User: The target is a 2OG-Fe(II) oxygenase from Gammaproteobacteria.

Target sequence: MINDFIRTDEISWITHNNLASCAWINWTESLQAYLNRRLFLGLFSFESHFAHYAKGDFYKRHKDAFKGEGNRVLSVVVYLHQQWSADDGGELVIYDKKSRIFAVVDNSEIKVIPSFGTIVIFLSEEFSHEVLPTKRDRYSIAGWFRLNNSIANNIDPPS

Starting minibinder: MTITFIIRDDDGNRVRRTVDADDEEKVDEEFEELRRSRNYLIIQQFDDDFPPFRALAAATFGRRRRRRR

All structures here are computer models, and the binding outcomes are predictions drawn from them, not measurements.

What does p.Arg65Ala do to the binder in the first round?

Advisor: Arg65 sits in a binder loop with no stable target contact. Affinity is expected to stay about the same, so the starting design remains the incumbent. Alanine finds no partner either, and binder Asp48 loses its contact with target Phe116 at no apparent cost.

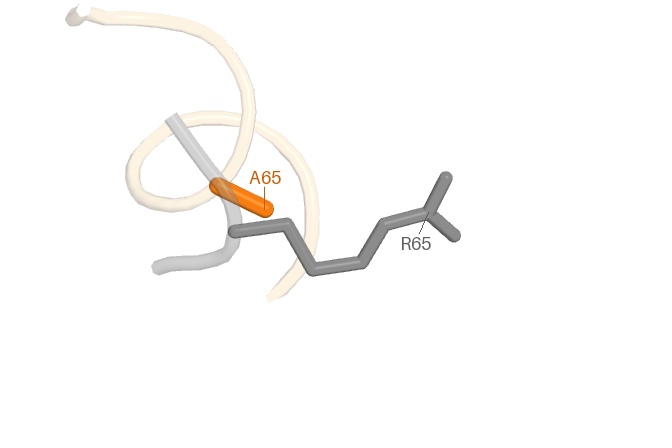
The change p.Arg65Ala, old side chain gray and new orange; target residues, blue in other close-ups, are too distant to appear. Only one of the repeated predictions is pictured each time, with dashes for its possible hydrogen bonds; the text follows the consensus of the predictions, so the two can differ.

User: What about p.Phe50Leu/p.Arg69Lys?

Advisor: Both are binder loop positions: Phe50 rests against target Trp27, while Arg69 has no lasting partner. The pair is expected to leave affinity essentially unchanged and is not kept. Neither new residue engages the target, and a few contacts elsewhere disappear, losses the interface seems to tolerate.

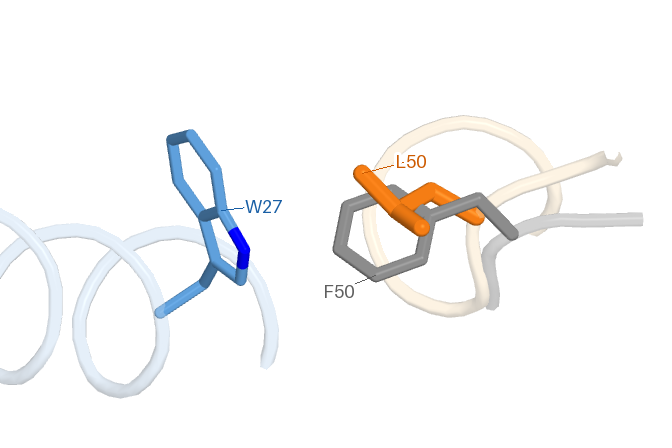
The change p.Phe50Leu beside target Trp27.

User: How does p.Asp28Gln/p.Arg63Thr fare?

Advisor: Asp28, in the binder's first helix, forms a salt bridge with target Arg38; loop residue Arg63 makes no steady contact. Expected affinity is similar, and the incumbent stays. Thr63 remains free, Gln28 hydrogen-bonds to Arg38, and binder Glu24 picks up the salt bridge, which may compensate.

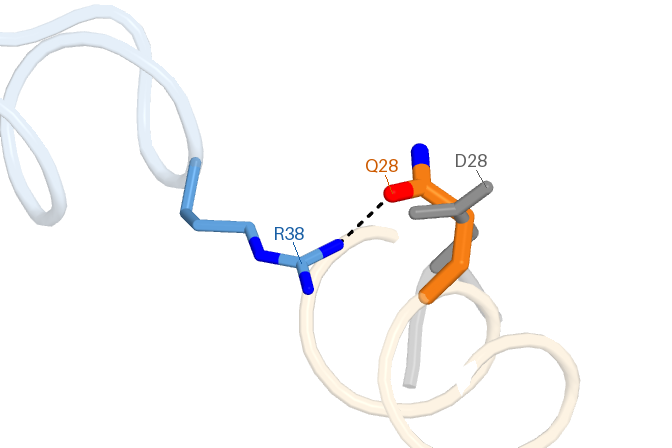
The change p.Asp28Gln with target Arg38.

User: And p.Phe31Lys?

Advisor: Phe31, also in the first helix, nestles against target Tyr34, Arg38 and Leu39. The variant is expected to be a much weaker binder and is dropped. The model cannot place it reliably, so its contacts are unknown. Lysine probably removes hydrophobic packing while bringing a positive charge near Arg38.

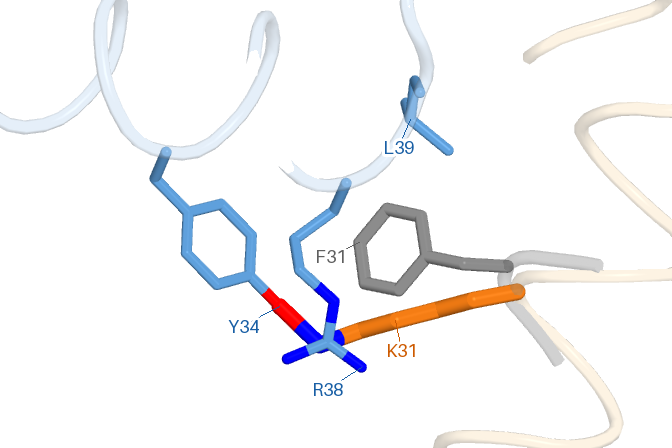
The change p.Phe31Lys with target Tyr34, Arg38 and Leu39.

User: What happens with p.Tyr40Trp?

Advisor: Tyr40, on the binder's third strand, touches target Leu39, Leu74 and Leu123 and shares a backbone hydrogen bond with Leu123. This change is expected to enhance affinity greatly, making it the new incumbent. Tryptophan meets the same leucines, though the hydrogen bond is no longer seen. Its larger ring system plausibly fills this hydrophobic patch more completely.

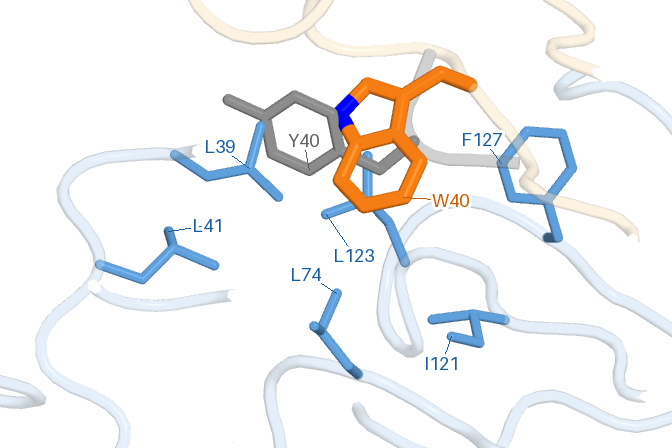
The change p.Tyr40Trp among target Leu39, Leu41, Leu74, Ile121, Leu123 and Phe127.

User: On that background, what does p.Arg35Trp/p.Asp48Leu do?

Advisor: Arg35, in the first helix, hydrogen-bonds to the backbone of target Arg38 and lies against target Leu39 and Phe40. Binder loop residue Asp48 touches target Phe116. Together the changes are expected to reduce affinity sharply, so neither is kept. Trp35 contacts target Leu39 and Pro157, Leu48 meets target Trp27, and the binder shifts, breaking the hydrogen bond from its Gln45 to target Phe116. Lost polar anchoring may contribute, but neither change can be singled out.

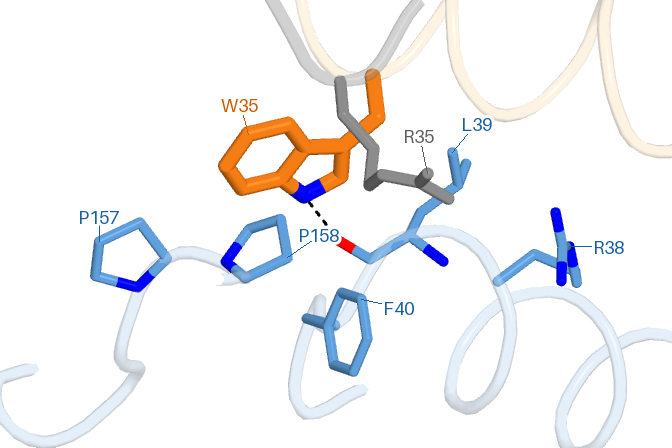
The change p.Arg35Trp with target Arg38, Leu39, Phe40, Pro157 and Pro158.

User: How about p.Arg35Tyr/p.Trp40Ile?

Advisor: Arg35 engages target Arg38, Leu39 and Phe40, and Trp40 covers the leucine patch. This design is expected to be a weaker binder than the incumbent, which stands. Tyr35 retains the packing without the hydrogen bond. Ile40 keeps the leucines, adds target Leu41 and restores the backbone bond to Leu123, while binder Leu34 and Leu41 each lose some packing. The smaller side chain at 40 or the missing arginine could be responsible.

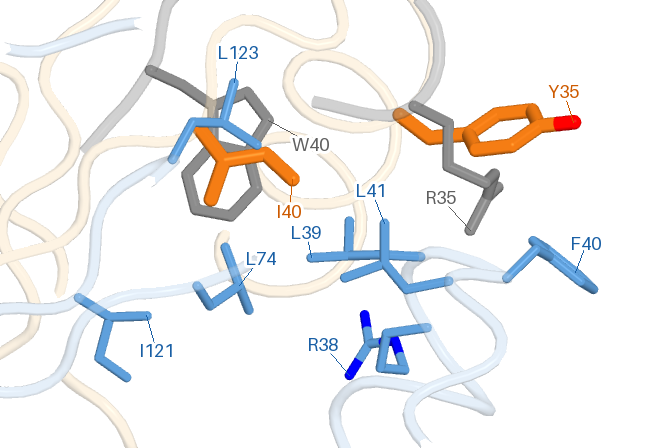
The changes p.Arg35Tyr/p.Trp40Ile with target Arg38, Leu39, Phe40, Leu41, Leu74, Ile121 and Leu123.

User: What comes of p.Ala59Leu/p.Thr60Leu?

Advisor: In the binder's second helix, Ala59 only grazes target Ala20, and Thr60 touches target Tyr139. The pair is expected to enhance affinity, and both leucines join the incumbent. Leu59 reaches target Asn18, Ala20 and Phe50, while Leu60 lies against target Phe50 and Tyr139. Binder Phe53 also gains target Leu80. The longer side chains probably bury more nonpolar surface, though their separate contributions are unknown.

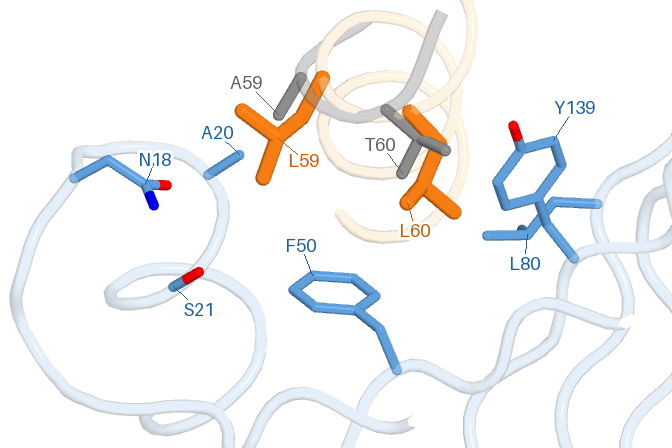
The changes p.Ala59Leu/p.Thr60Leu with target Asn18, Ala20, Ser21, Phe50, Leu80 and Tyr139.

User: What does p.Phe50Val do in this round?

Advisor: The binder's Phe50 still leans on target Trp27. Valine is expected to reduce affinity and is discarded. It makes no stable contact, and binder Phe53 loses target Gly117. The earlier leucine variant lost these too without an expected penalty, so contacts alone do not explain the result. Valine's branching near the backbone might suit the loop less well.

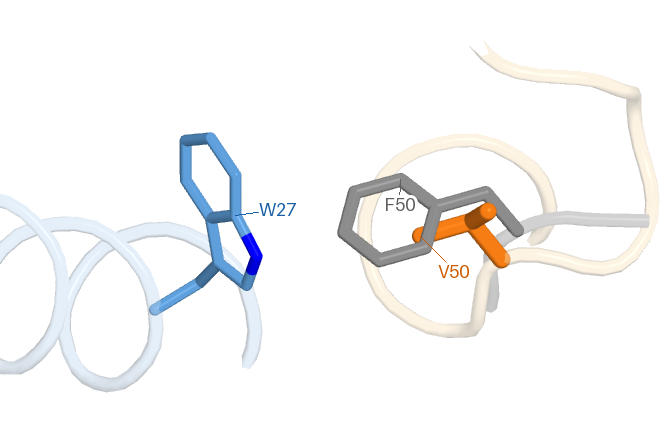
The change p.Phe50Val beside target Trp27.

User: And p.Pro52Ser?

Advisor: Pro52, early in the second helix, also sits against target Trp27. A much weaker binder is expected, so proline stays. Serine has no steady partner, and binder Leu59 loses target Asn18, although binder Phe53 gains target Ile119. Proline's rigid ring likely both covers the tryptophan and helps position the helix.

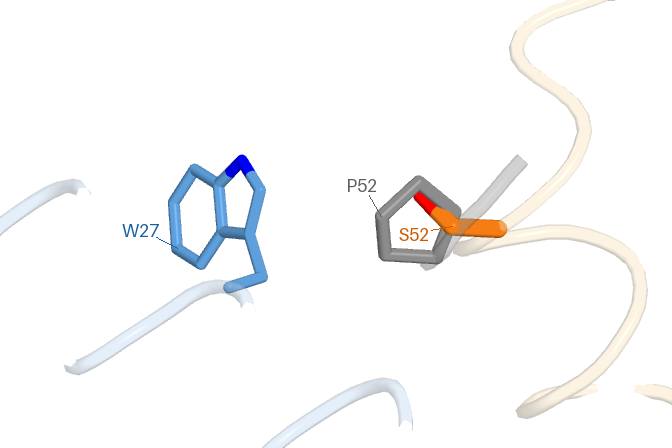
The change p.Pro52Ser beside target Trp27.

User: What is the effect of p.Arg14Met?

Advisor: Arg14, on the binder's second strand, forms a salt bridge with target Asp96. No appreciable difference in affinity is expected, and the incumbent keeps arginine. Methionine touches target Asp96 and Phe127, and binder Asn39 gains a hydrogen bond to target Glu126, perhaps offsetting the lost charge pair.

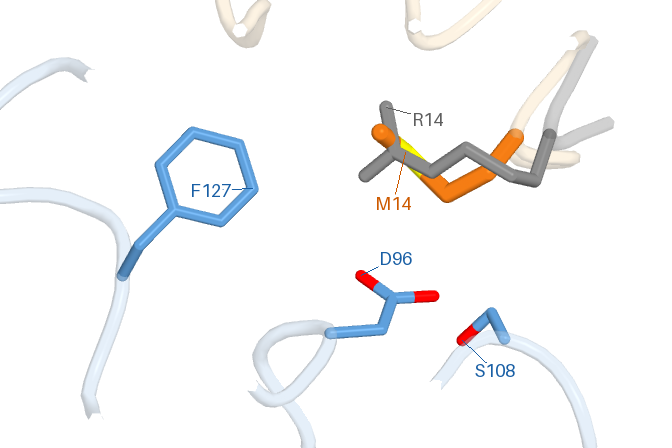
The change p.Arg14Met with target Asp96, Ser108 and Phe127.

User: How does p.Ala55Lys compare?

Advisor: Ala55, in the second helix, contacts target Ala20. Affinity is expected to hold about level, so the change is not adopted. Lysine keeps that contact, presumably with its charged tip toward solvent.

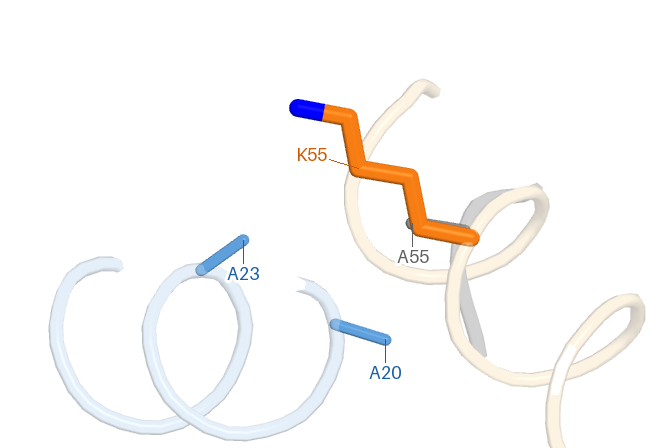
The change p.Ala55Lys with target Ala20 and Ala23.

User: What about p.Gln44Ser/p.Phe61Ile?

Advisor: Gln44, on the third strand, lies against target Ile119 and pairs with its backbone. Phe61, in the second helix, contacts target Leu80, His81 and Tyr139. These changes are expected to reduce affinity and are set aside. Ser44 keeps only the backbone bond, and Ile61 merely brushes Tyr139. Both smaller side chains give up packing, so either could account for the decline.

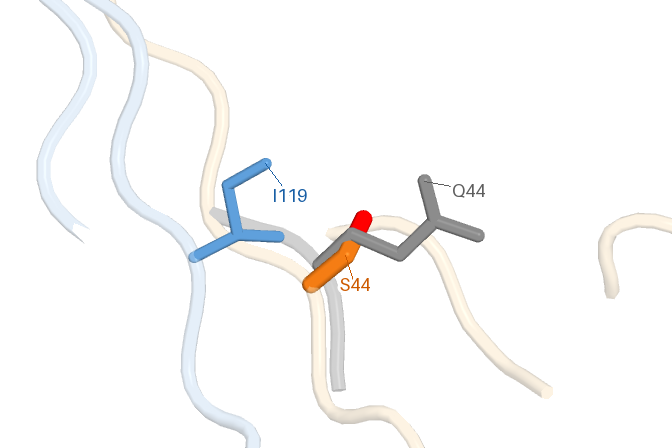
The change p.Gln44Ser beside target Ile119.

User: And p.Ile43Gln/p.Phe61Val?

Advisor: Ile43, on the third strand, touches target Val120, while Phe61 again meets target Leu80, His81 and Tyr139. The result is expected to be a weaker binder, leaving the incumbent in place. Gln43 contacts target Thr118 instead, and Val61 has no lasting contact. Both rounds replacing Phe61 suggest that its ring matters, but neither isolates it.

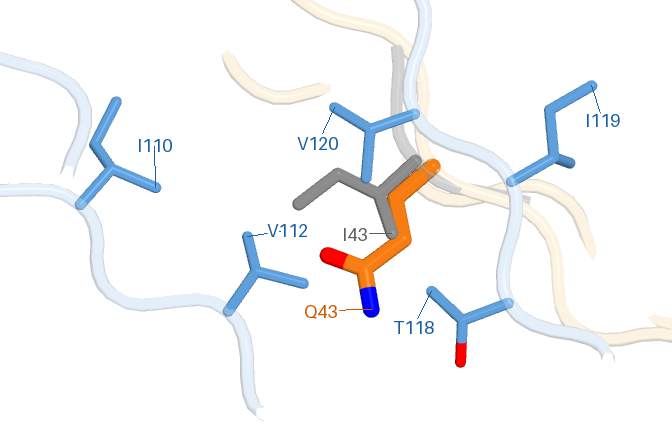
The change p.Ile43Gln with target Ile110, Val112, Thr118, Ile119 and Val120.

User: What does p.Ile42Lys do?

Advisor: Ile42, on the third strand, shares a backbone hydrogen bond with target Ile121. Lysine is expected to reduce affinity greatly and is not retained. The bond survives and some contacts elsewhere rearrange, which offers no clear explanation. Possibly a charge is costly beside the target's hydrophobic strand, or isoleucine better supports the binder's fold.

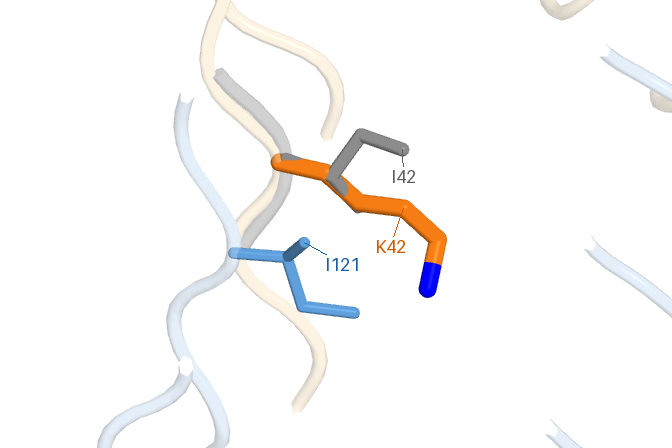
The change p.Ile42Lys beside target Ile121.

User: How does p.Val27Ile/p.Asn39Ser fare?

Advisor: Val27, in the first helix, scarcely reaches target Tyr34 and Arg38; Asn39, on the third strand, touches target Phe127. This variant is expected to be a stronger binder and becomes the incumbent. Ile27 remains marginal, and Ser39 contacts target Glu126. Some packing elsewhere is lost, and binder Arg35 comes near the similarly charged target Arg38. The contacts do not explain the gain, and neither change can take sole credit.

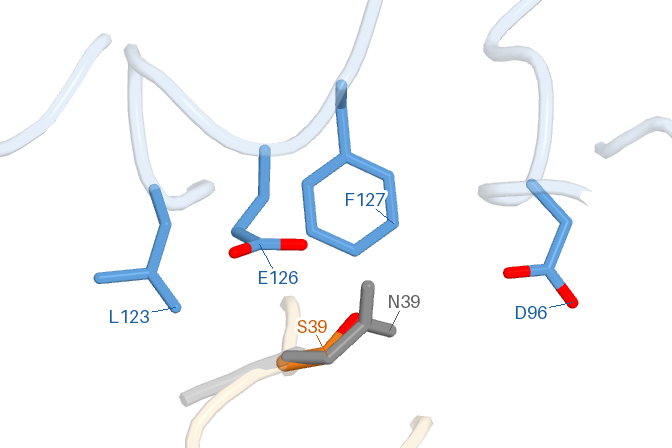
The change p.Asn39Ser with target Asp96, Leu123, Glu126 and Phe127.

User: Which design is best overall?

Advisor: The one carrying p.Val27Ile/p.Asn39Ser/p.Tyr40Trp/p.Ala59Leu/p.Thr60Leu, which is expected to be a much stronger binder than the starting design, with a confidently modeled interface.

Its sequence: MTITFIIRDDDGNRVRRTVDADDEEKIDEEFEELRRSRSWLIIQQFDDDFPPFRALAALLFGRRRRRRR

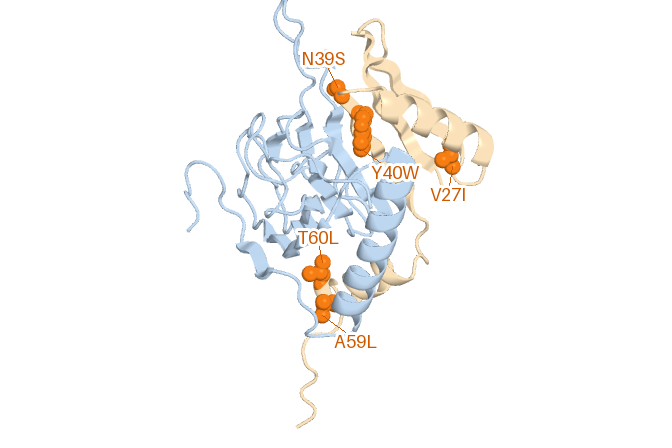
The final complex, target pale blue and binder pale orange, with side chains that differ from the start as orange spheres.

User: What does this target want from a binder?

Advisor: The predictions favor a paired strand flanked by hydrophobic packing. Binder residues 42, 44 and 46 make backbone hydrogen bonds with target Ile121, Ile119 and Gly117. On one side, the preference is for large aromatics: Trp40 on target Leu39, Leu74 and Leu123, and Phe31 against target Tyr34, Arg38 and Leu39. On the other, it is for binder Phe50 and Pro52 at target Trp27, the Leu59 and Leu60 pair over target Phe50, and probably Phe61 near target Tyr139. Binder Phe53 and Leu56 also pack extensively there, though neither is varied. Ile27 and Ser39 are favored together, for unclear reasons.

The predictions argue against lysine at binder position 31 or 42, serine at 52 and valine at 50. Less certainly, because the evidence comes from paired changes, they discourage aromatics in place of Arg35 and smaller side chains at 40 or 61. The changes tried in the arginine tail, at 55 and at the salt-bridging positions 14 and 28 make little difference to expected affinity.